# Side-chain swaps in an antibody Fv against a Laceyella protein

The starting design is an antibody Fv whose heavy and light chains both sit against a carboxypeptidase regulatory-like domain-containing protein from Laceyella, possibly a single domain of it. All structures and binding effects described here are computed rather than measured.

Target: MNLTRFSSFFLSLLSISMLVSAGCNNLSGDAPNPQPGQRITVTGTVVDTDGHPIAQVLVMPEPADDKSGPIPEIAVYTDAEGRFSWTVPPGTYDFVFRKPGYALHKERVQAIPGKQAPHLRVQLKPN

Starting design: VH: QVQLVQSGAEVKKPGASVKVSCKAFGYSFTRYYMQWVRQAPGQGLEWVGWIYNGNGETNYAQKFQGRVTMTRDTSISTAYMELSRLRSDDTAVYYCARARLTYFAMGIWGQGTMVTVSS VL: DIQMTQSPSSVSASVGDRVTIACRASESIDVILNWYQQRPGKAPQLLIYAAFLLQSGVPSRFSGSGSGTDFTLTINSLQPEDFATYYCQQGRKIPTTFGGGTKLEIK

The predicted pose of the binder on its target:
């Protein structure tokens, strides 16, 4: 139990052969942790050029300003409906979307305390 | 532009302490973790610990717990690592490295500080 | 602690060759694996983070792949400056740990 930290890490135990999760929990020692504080949930849906949802797209926030702090060290993937959820500290981010067979895509997002969480609509193009 | 500059080489006797400094340039010092990594001659990389420069929180590798202290002075953008009760097997190059905000990768490294412990 | 195992420990290759270096984690680290190059007498330098993202300034002949426990660094068309030691590092759990290194030597 750690009363001095807000841990944003949640490990969902999944088999090694099926690394599909909207978030991960660690059952043993802590992962490197972000600084405690406010967190903003960014959600979205990822589709192909025909509008069909794309599962198992890796979604990675990259800070795009000088105000955000360290980001949780977790892997977030889209589900079967192409949906994802990422909880980040306040700041501006380039959300990076990666799946083999598709061109890498970036989407700029502002995560602002006290505002409605952004919802992204992302389209990935084939390589 | 972004760089880390470490203090000079040290020669110490067993039982002494050493304090290595790491001065940061060109970025918001308090925004990032600073990691410390050492490398004995001819050997691989070994993590010593980290400090979050924003609030001073630390985490040390178990083998250094009780012998290492990491601090920082935000007014001069400088991190410090002090290792006490030195032994000959503490002889190594000690690096500071700025952690990326993501994936805990060490994106910017200091030049290294050679610490030699010999009787 | 998560053990990181690199193979091979050394490899001899010629300029122009394609080289593959493997890194295995003792438990899943998702994609939270980073690669470093260390030239003799120099500090390590970050090459790849998150298994496949190139650090700024790193030539495109370097690439990374893998997830879970098995990861690969590939160098296409080796250049003289690529002869160095390469380390993997997991950032998933404390303590962060490094592989034992792979020394890439000129043949």
């Amino acid at each position: 139990m750690n009363l001095t930290r807000f841990s944003s890490f949640f490990l969902s135990l999944l088999s090694i052969s099926m690394l599909v999760s909207a978030g991960c929990n660690n059952l043993s020692g802590d992962a490197p942790n972000p600084q405690p504080g406010q967190r903003i949930t960014v959600t979205g849906t990822v589709v192909d050029t025909d509008g069909h949802p794309i599962a198992q797209v890796l979604v990675m926030p990259e800070p795009a300003d000088d105000k955000s702090g360290p980001i949780p060290e977790i892997a977030v993937y889209t589900d079967a409906e192409g949906r994802f959820s990422w909880t980040v500290p306040p700041g501006t981010y380039d959300f990076v979307f990666r799946k083999p067979g598709y061109a890498l895509h970036k989407e700029r997002v502002q995560a602002i305390p006290g505002k409605q969480a952004p919802h992204l609509r992302v389209q990935l193009k084939p390589n | 532009q972004v760089q880390l500059v470490q203090s000079g080489a040290e020669v110490k006797k067993p039982g002494a302490s050493v304090k290595v400094s790491c001065k940061a340039f060109g970025y918001s010092f308090t925004r990032y973790y600073m990691q410390w990594v050492r490398q004995a001659p001819g050997q691989g990389l070994e993590w010593v610990g980290w400090i979050y420069n924003g609030n001073g929180e630390t985490n040390y590798a178990q083998k250094f717990q009780g012998r290492v202290t990491m601090t920082r002075d935000t007014s001069i953008s400088t991190a410090y690592m002090e290792l006490s009760r030195l032994r000959s097997d503490d002889t190594a190059v000690y690096y500071c490295a700025r952690a990326r905000l993501t994936y805990f990768a060490m994106g910017i490294w200091g030049q290294g500080t050679m610490v030699t412990v010999s009787s | 602690d998560i053990q990181m195992t690199q193979s091979p420990s050394s490899v001899s290759a010629s300029v122009g060759d394609r080289v593959t270096i493997a890194c295995r984690a003792s438990e899943s680290i998702d994609v939270i694996l980073n690669w470093y190059q260390q030239r003799p007498g120099k500090a390590p330098q970050l090459l790849i983070y998150a298994a496949f993202l190139l650090q700024s300034g790193v030539p495109s002949r370097f690439s990374g792949s893998g997830s879970g426990t098995d990861f690969t660094l590939t160098i296409n068309s080796l250049q003289p400056e690529d002869f160095a030691t390469y380390y993997c590092q997991q950032g998933r759990k404390i303590p962060t740990t490094f592989g034992g290194g792979t020394k890439l030597e000129i043949k």

Numbering runs sequentially along each chain. In CDR-H3, heavy R100 forms a salt bridge with target E62, and the loop's backbone hydrogen-bonds to target I71 and E73. Heavy R31 reaches the target loop around D66, while heavy Y33 and Y52 rest on target P70. Light V31 and F52 together cover the target's strand residues L58, M60 and R98.

## Trial 1: light I32H and F52H

Here's the takeaway for light I32H with F52H: predicted binding deteriorates sharply. Light I32 originally lies against target E73, and light F52 against target L58, M60 and R98. The variant cannot be placed reliably, so its contacts are unknown. Polar histidines may suit this partly hydrophobic surface poorly, though neither swap can be blamed alone. The starting design remains the current lead.

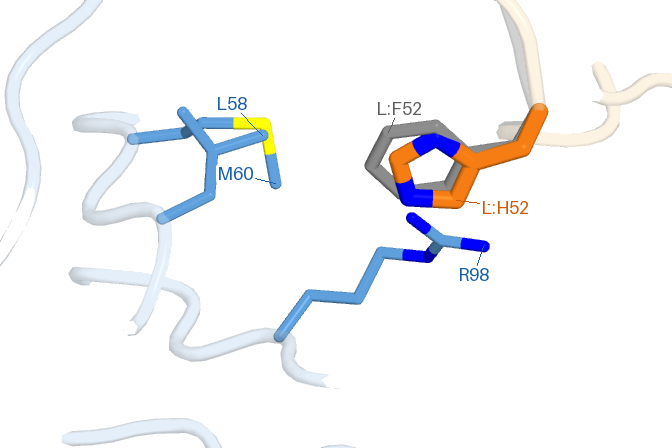
Light F52H overlaid on the earlier pose near target L58, M60 and R98, with the old side chain gray, the new one orange and target residues blue. These views use one predicted model apiece and draw its polar contacts as dashes; the text counts only contacts that most of the models share.

## Trial 2: heavy Y103R

Against the target, the heavy Y103R form is predicted to perform better than the current lead. This CDR-H3 position trades contact with target M60 for P32 and keeps its backbone hydrogen bond to target E73. Light Y49 now meets target E62, while heavy F104 and light I94 leave target P32. A positive side chain plausibly suits these acidic surroundings. The swap is carried forward.

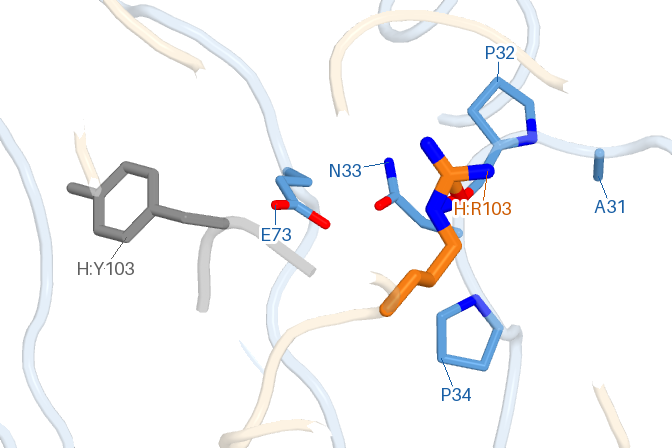
Heavy Y103R near target A31, P32 and E73, with the old binder overlaid on the new pose.

## Trial 3: heavy R103E

Heavy R103E is predicted to be strongly unfavorable for binding. The arginine touches target P32 and bonds through its backbone to target E73, whereas the glutamate variant has no dependable modelled placement. Repulsion from target E62 and E73 is a reasonable guess. The arginine stays.

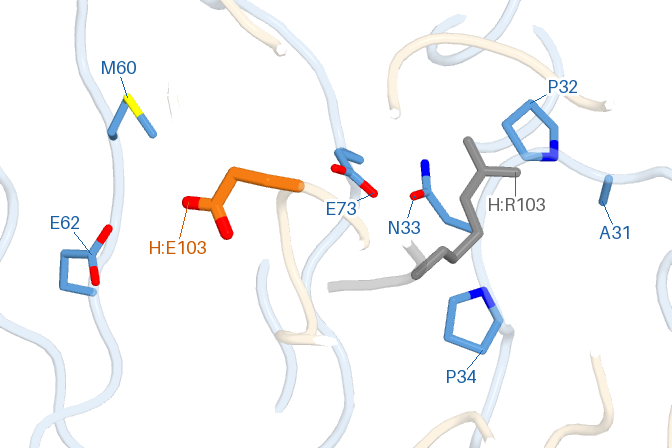
Heavy R103E overlaid on the earlier pose near target P32, E62 and E73.

## Trial 4: heavy N59Y

Versus the current lead, the heavy N59Y variant is expected to be the weaker binder. Neither residue at this CDR-H2 position contacts the target consistently. Elsewhere, heavy R31 loses its packing against target D66, but the contacts offer no clear explanation. The swap is dropped.

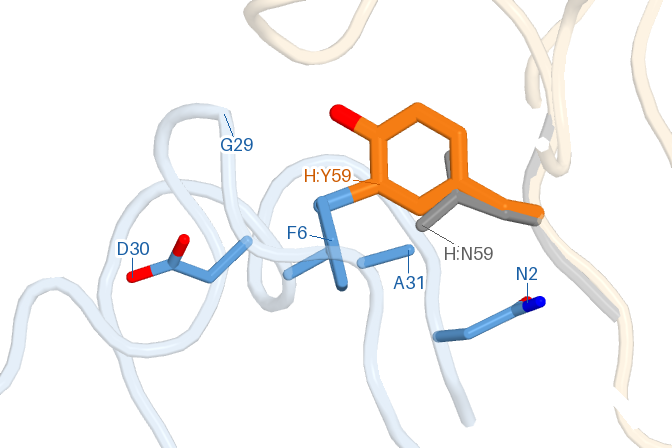
Heavy N59Y with target G29, D30 and A31.

## Trial 5: heavy R31Y

Here's the takeaway for heavy R31Y: modelled binding deteriorates. In the current lead, this CDR-H1 arginine lies along target D66 and K67 and hydrogen-bonds to the D66 backbone. Tyrosine keeps only the contact with target K67. The binder also shifts, and heavy L101 loses its backbone bond to target I71. The missing hydrogen bonds may explain the decline, and the arginine is retained.

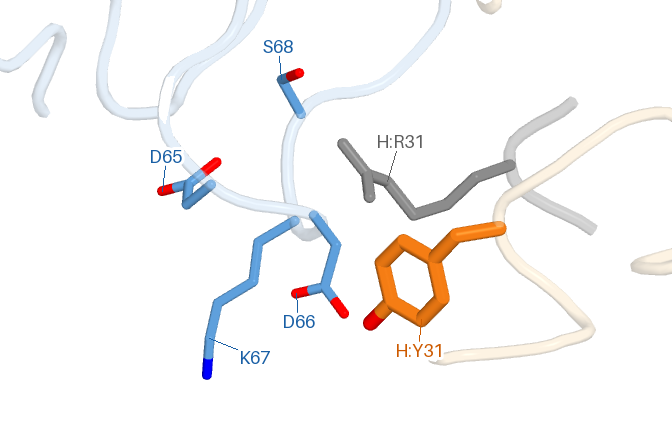
Heavy R31Y beside target D65, D66, K67 and S68.

## Trial 6: heavy L101K and light L53M

Against the target, the form with heavy L101K and light L53M is computed to perform better than the current lead. In CDR-H3, lysine keeps leucine's contact with target P63 and backbone bond to target I71. It leaves target P70 and hydrogen-bonds to the backbone of target D66 and S68, whose carbonyls are natural partners for its amine. Heavy S28 and Y32 gain bonds to target D66 as heavy R31 stops packing there.

In CDR-L2, light L53 only grazes target M60 and E62, whereas the flexible methionine settles against M60. Either swap could contribute, and both are carried forward.

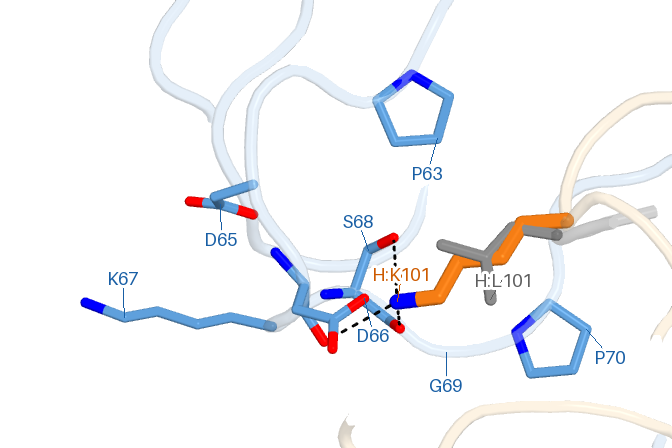
Heavy L101K beside target P63, D66, S68 and P70.

## Trial 7: heavy S28N

Heavy S28N is predicted to be neutral for binding. This CDR-H1 serine hydrogen-bonds to target D66 through both backbone and side chain. Asparagine keeps only the backbone bond, suggesting that the hydroxyl adds little. The serine stays.

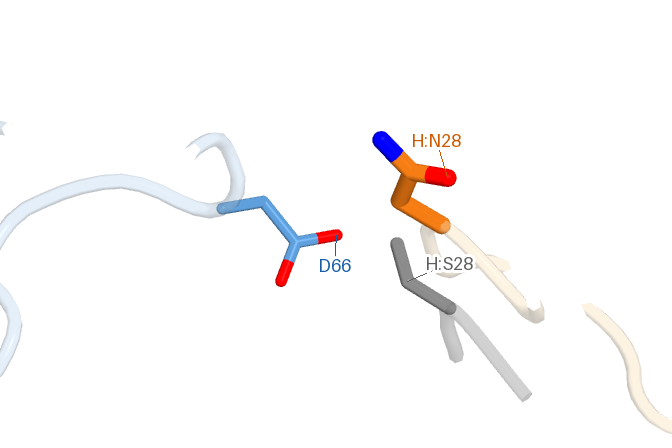
Heavy S28N beside target D66.

## Trial 8: heavy F104S

Versus the current lead, the heavy F104S variant is expected to be the stronger binder. The CDR-H3 phenylalanine holds target E73 through its backbone, while its ring has no steady partner on the target. Serine preserves that bond and adds a side-chain hydrogen bond to the same glutamate. A small hydroxyl probably suits the carboxylate better than a bulky ring does. The swap is carried forward.

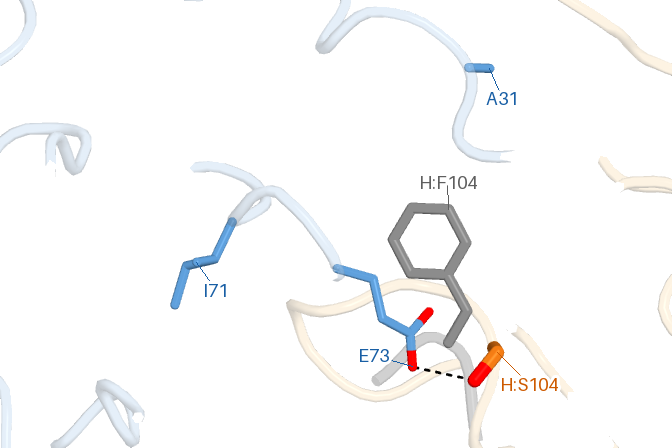
Heavy F104S near target A31, I71 and E73.

## Trial 9: heavy K101L

Here's the takeaway for heavy K101L: predicted binding holds steady. Restoring leucine removes the bonds to the backbone of target D66 and S68, recovers contact with target P70 and preserves the backbone bond to target I71. Heavy S28 loses its bonds to target D66, while heavy R31 switches its bonding from target K67 to D65 and S68, perhaps compensating.

This hints that light L53M matters in trial 6, although it is never tested alone. The current lead keeps lysine.

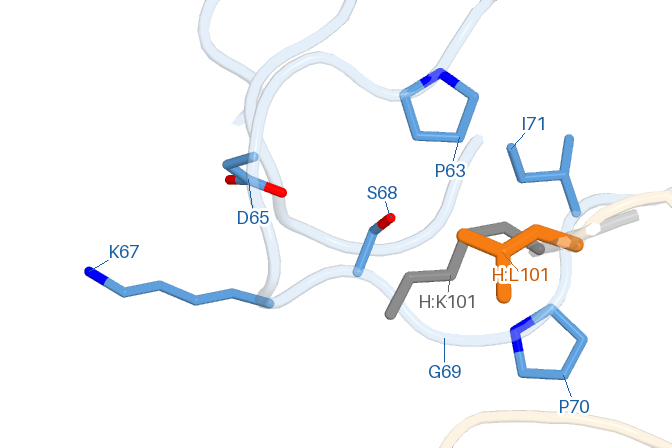
Heavy K101L beside target P63, S68, P70 and I71.

## Trial 10: heavy R100Y

Against the target, the heavy R100Y form is predicted to perform far worse than the current lead. The salt bridge to target E62 disappears, and tyrosine finds no lasting contact. Heavy S28 and K101 also lose hydrogen bonds to target D66. The charge pair therefore appears to anchor CDR-H3, and the arginine is retained.

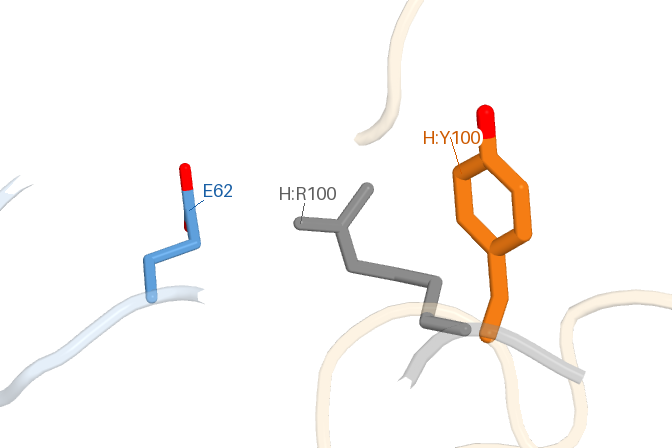
Heavy R100Y beside target E62.

## Trial 11: heavy Y52R

Heavy Y52R is computed to be neutral for binding. Both side chains at this CDR-H2 position rest on target P70, although the binder shifts and heavy S28 loses its side-chain bond to target D66. Arginine's long stem may stand in for the ring against proline. The tyrosine stays.

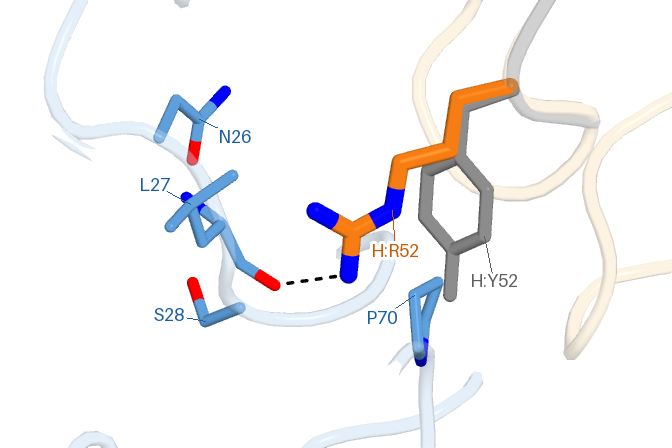
Heavy Y52R near target S28 and P70, with the old binder overlaid on the new pose.

## Trial 12: heavy R103W and S104D

Versus the current lead, the variant with heavy R103W and S104D is expected to be much the weaker binder. Heavy R103 by now hydrogen-bonds to the backbone of target G29 and A31; tryptophan gives up these bonds and lies against target M60. Aspartate keeps the backbone bond to target E73 but replaces serine's side-chain bond with a like charge beside that glutamate. The binder shifts, and heavy T102 leaves target E73. Lost bonds and repulsion may both contribute, and neither swap is kept.

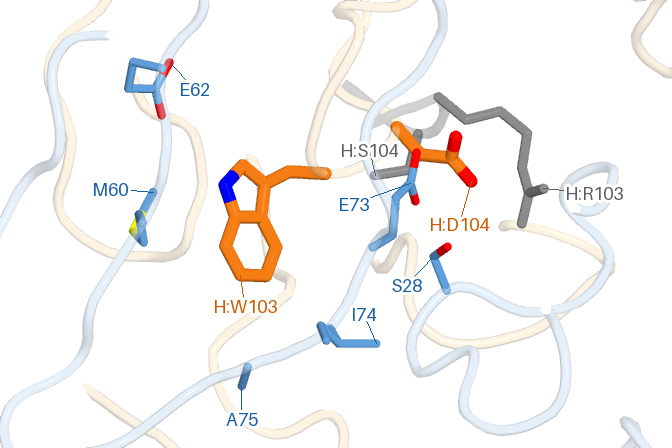
Heavy R103W and S104D near target M60, E62 and E73, with the old binder overlaid on the new pose.

## Trial 13: light G91V

Here's the takeaway for light G91V: modelled binding deteriorates greatly. Both residues at this CDR-L3 position only brush target E73, yet the binder moves. Heavy T102 trades target E73 for P63, and heavy R103 comes against target M60 and E73. Valine may crowd the neighboring CDR-H3 or disfavor a backbone shape that glycine allows. The glycine stays.

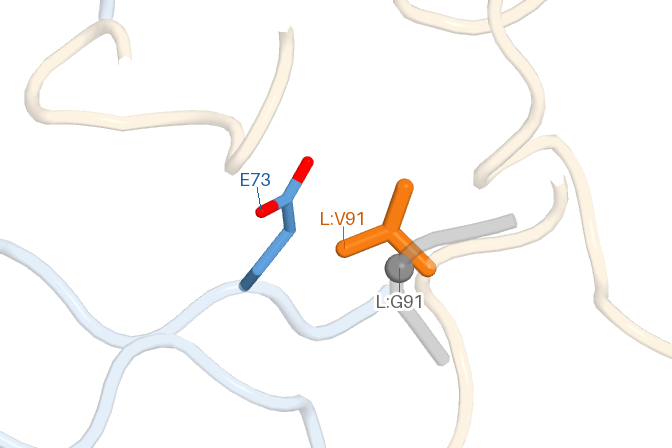
Light G91V beside target E73.

## Trial 14: heavy K101W

Against the target, the heavy K101W form is predicted to perform worse than the current lead. Tryptophan lies against target M60, I71 and E73 in a shifted pose, without lysine's hydrogen bonds to target D66, S68 and I71. Heavy T102 also leaves target I71, and heavy S28 loses a bond to target D66. Since leucine does about as well as lysine, excess bulk and the lost backbone pairing are likelier causes than lost charge. The swap is dropped.

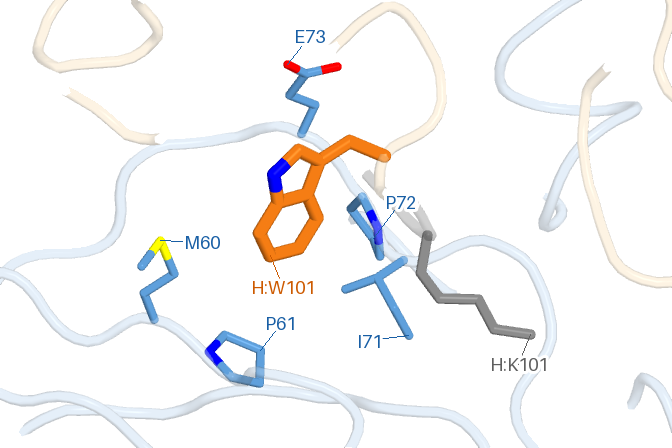
Heavy K101W near target M60, I71 and E73, with the old binder overlaid on the new pose.

## The best design and what the target wants

The best design is the trial 8 variant, carrying heavy L101K, Y103R and F104S with light L53M. It is predicted to bind far better than the start, with a confidently modelled interface.

Final design: VH: QVQLVQSGAEVKKPGASVKVSCKAFGYSFTRYYMQWVRQAPGQGLEWVGWIYNGNGETNYAQKFQGRVTMTRDTSISTAYMELSRLRSDDTAVYYCARARKTRSAMGIWGQGTMVTVSS VL: DIQMTQSPSSVSASVGDRVTIACRASESIDVILNWYQQRPGKAPQLLIYAAFMLQSGVPSRFSGSGSGTDFTLTINSLQPEDFATYYCQQGRKIPTTFGGGTKLEIK

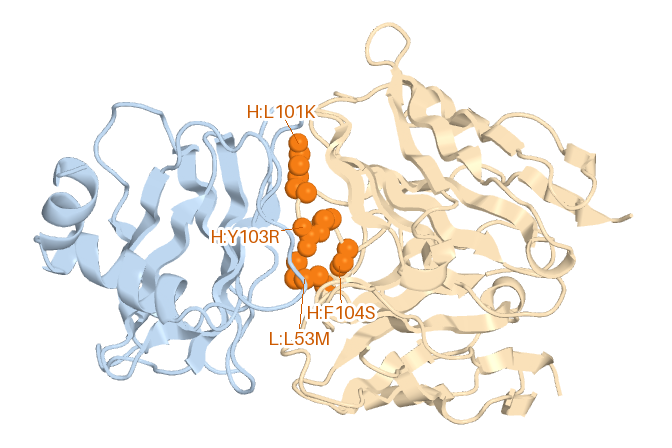
The whole final complex, with the target pale blue, the binder pale orange and the side chains that differ from the start as orange spheres.

The predictions favor a CDR-H3 matched to the target's acids and exposed backbone: arginine at heavy 100 for target E62, arginine at heavy 103 for target G29 and A31, and a small hydroxyl at heavy 104 for target E73. Heavy 101 takes lysine or leucine, both of which preserve backbone pairing with target I71.

Around this core, they favor arginine at heavy 31 and a side chain at heavy 52 that can rest on target P70. Hydrophobic residues at light 32, 52 and 53 also appear suitable, though that evidence comes from paired swaps. The predictions argue against acidic residues near target E62 and E73, aromatic replacements at heavy 31, 59, 100 and 101, and added bulk at light 91.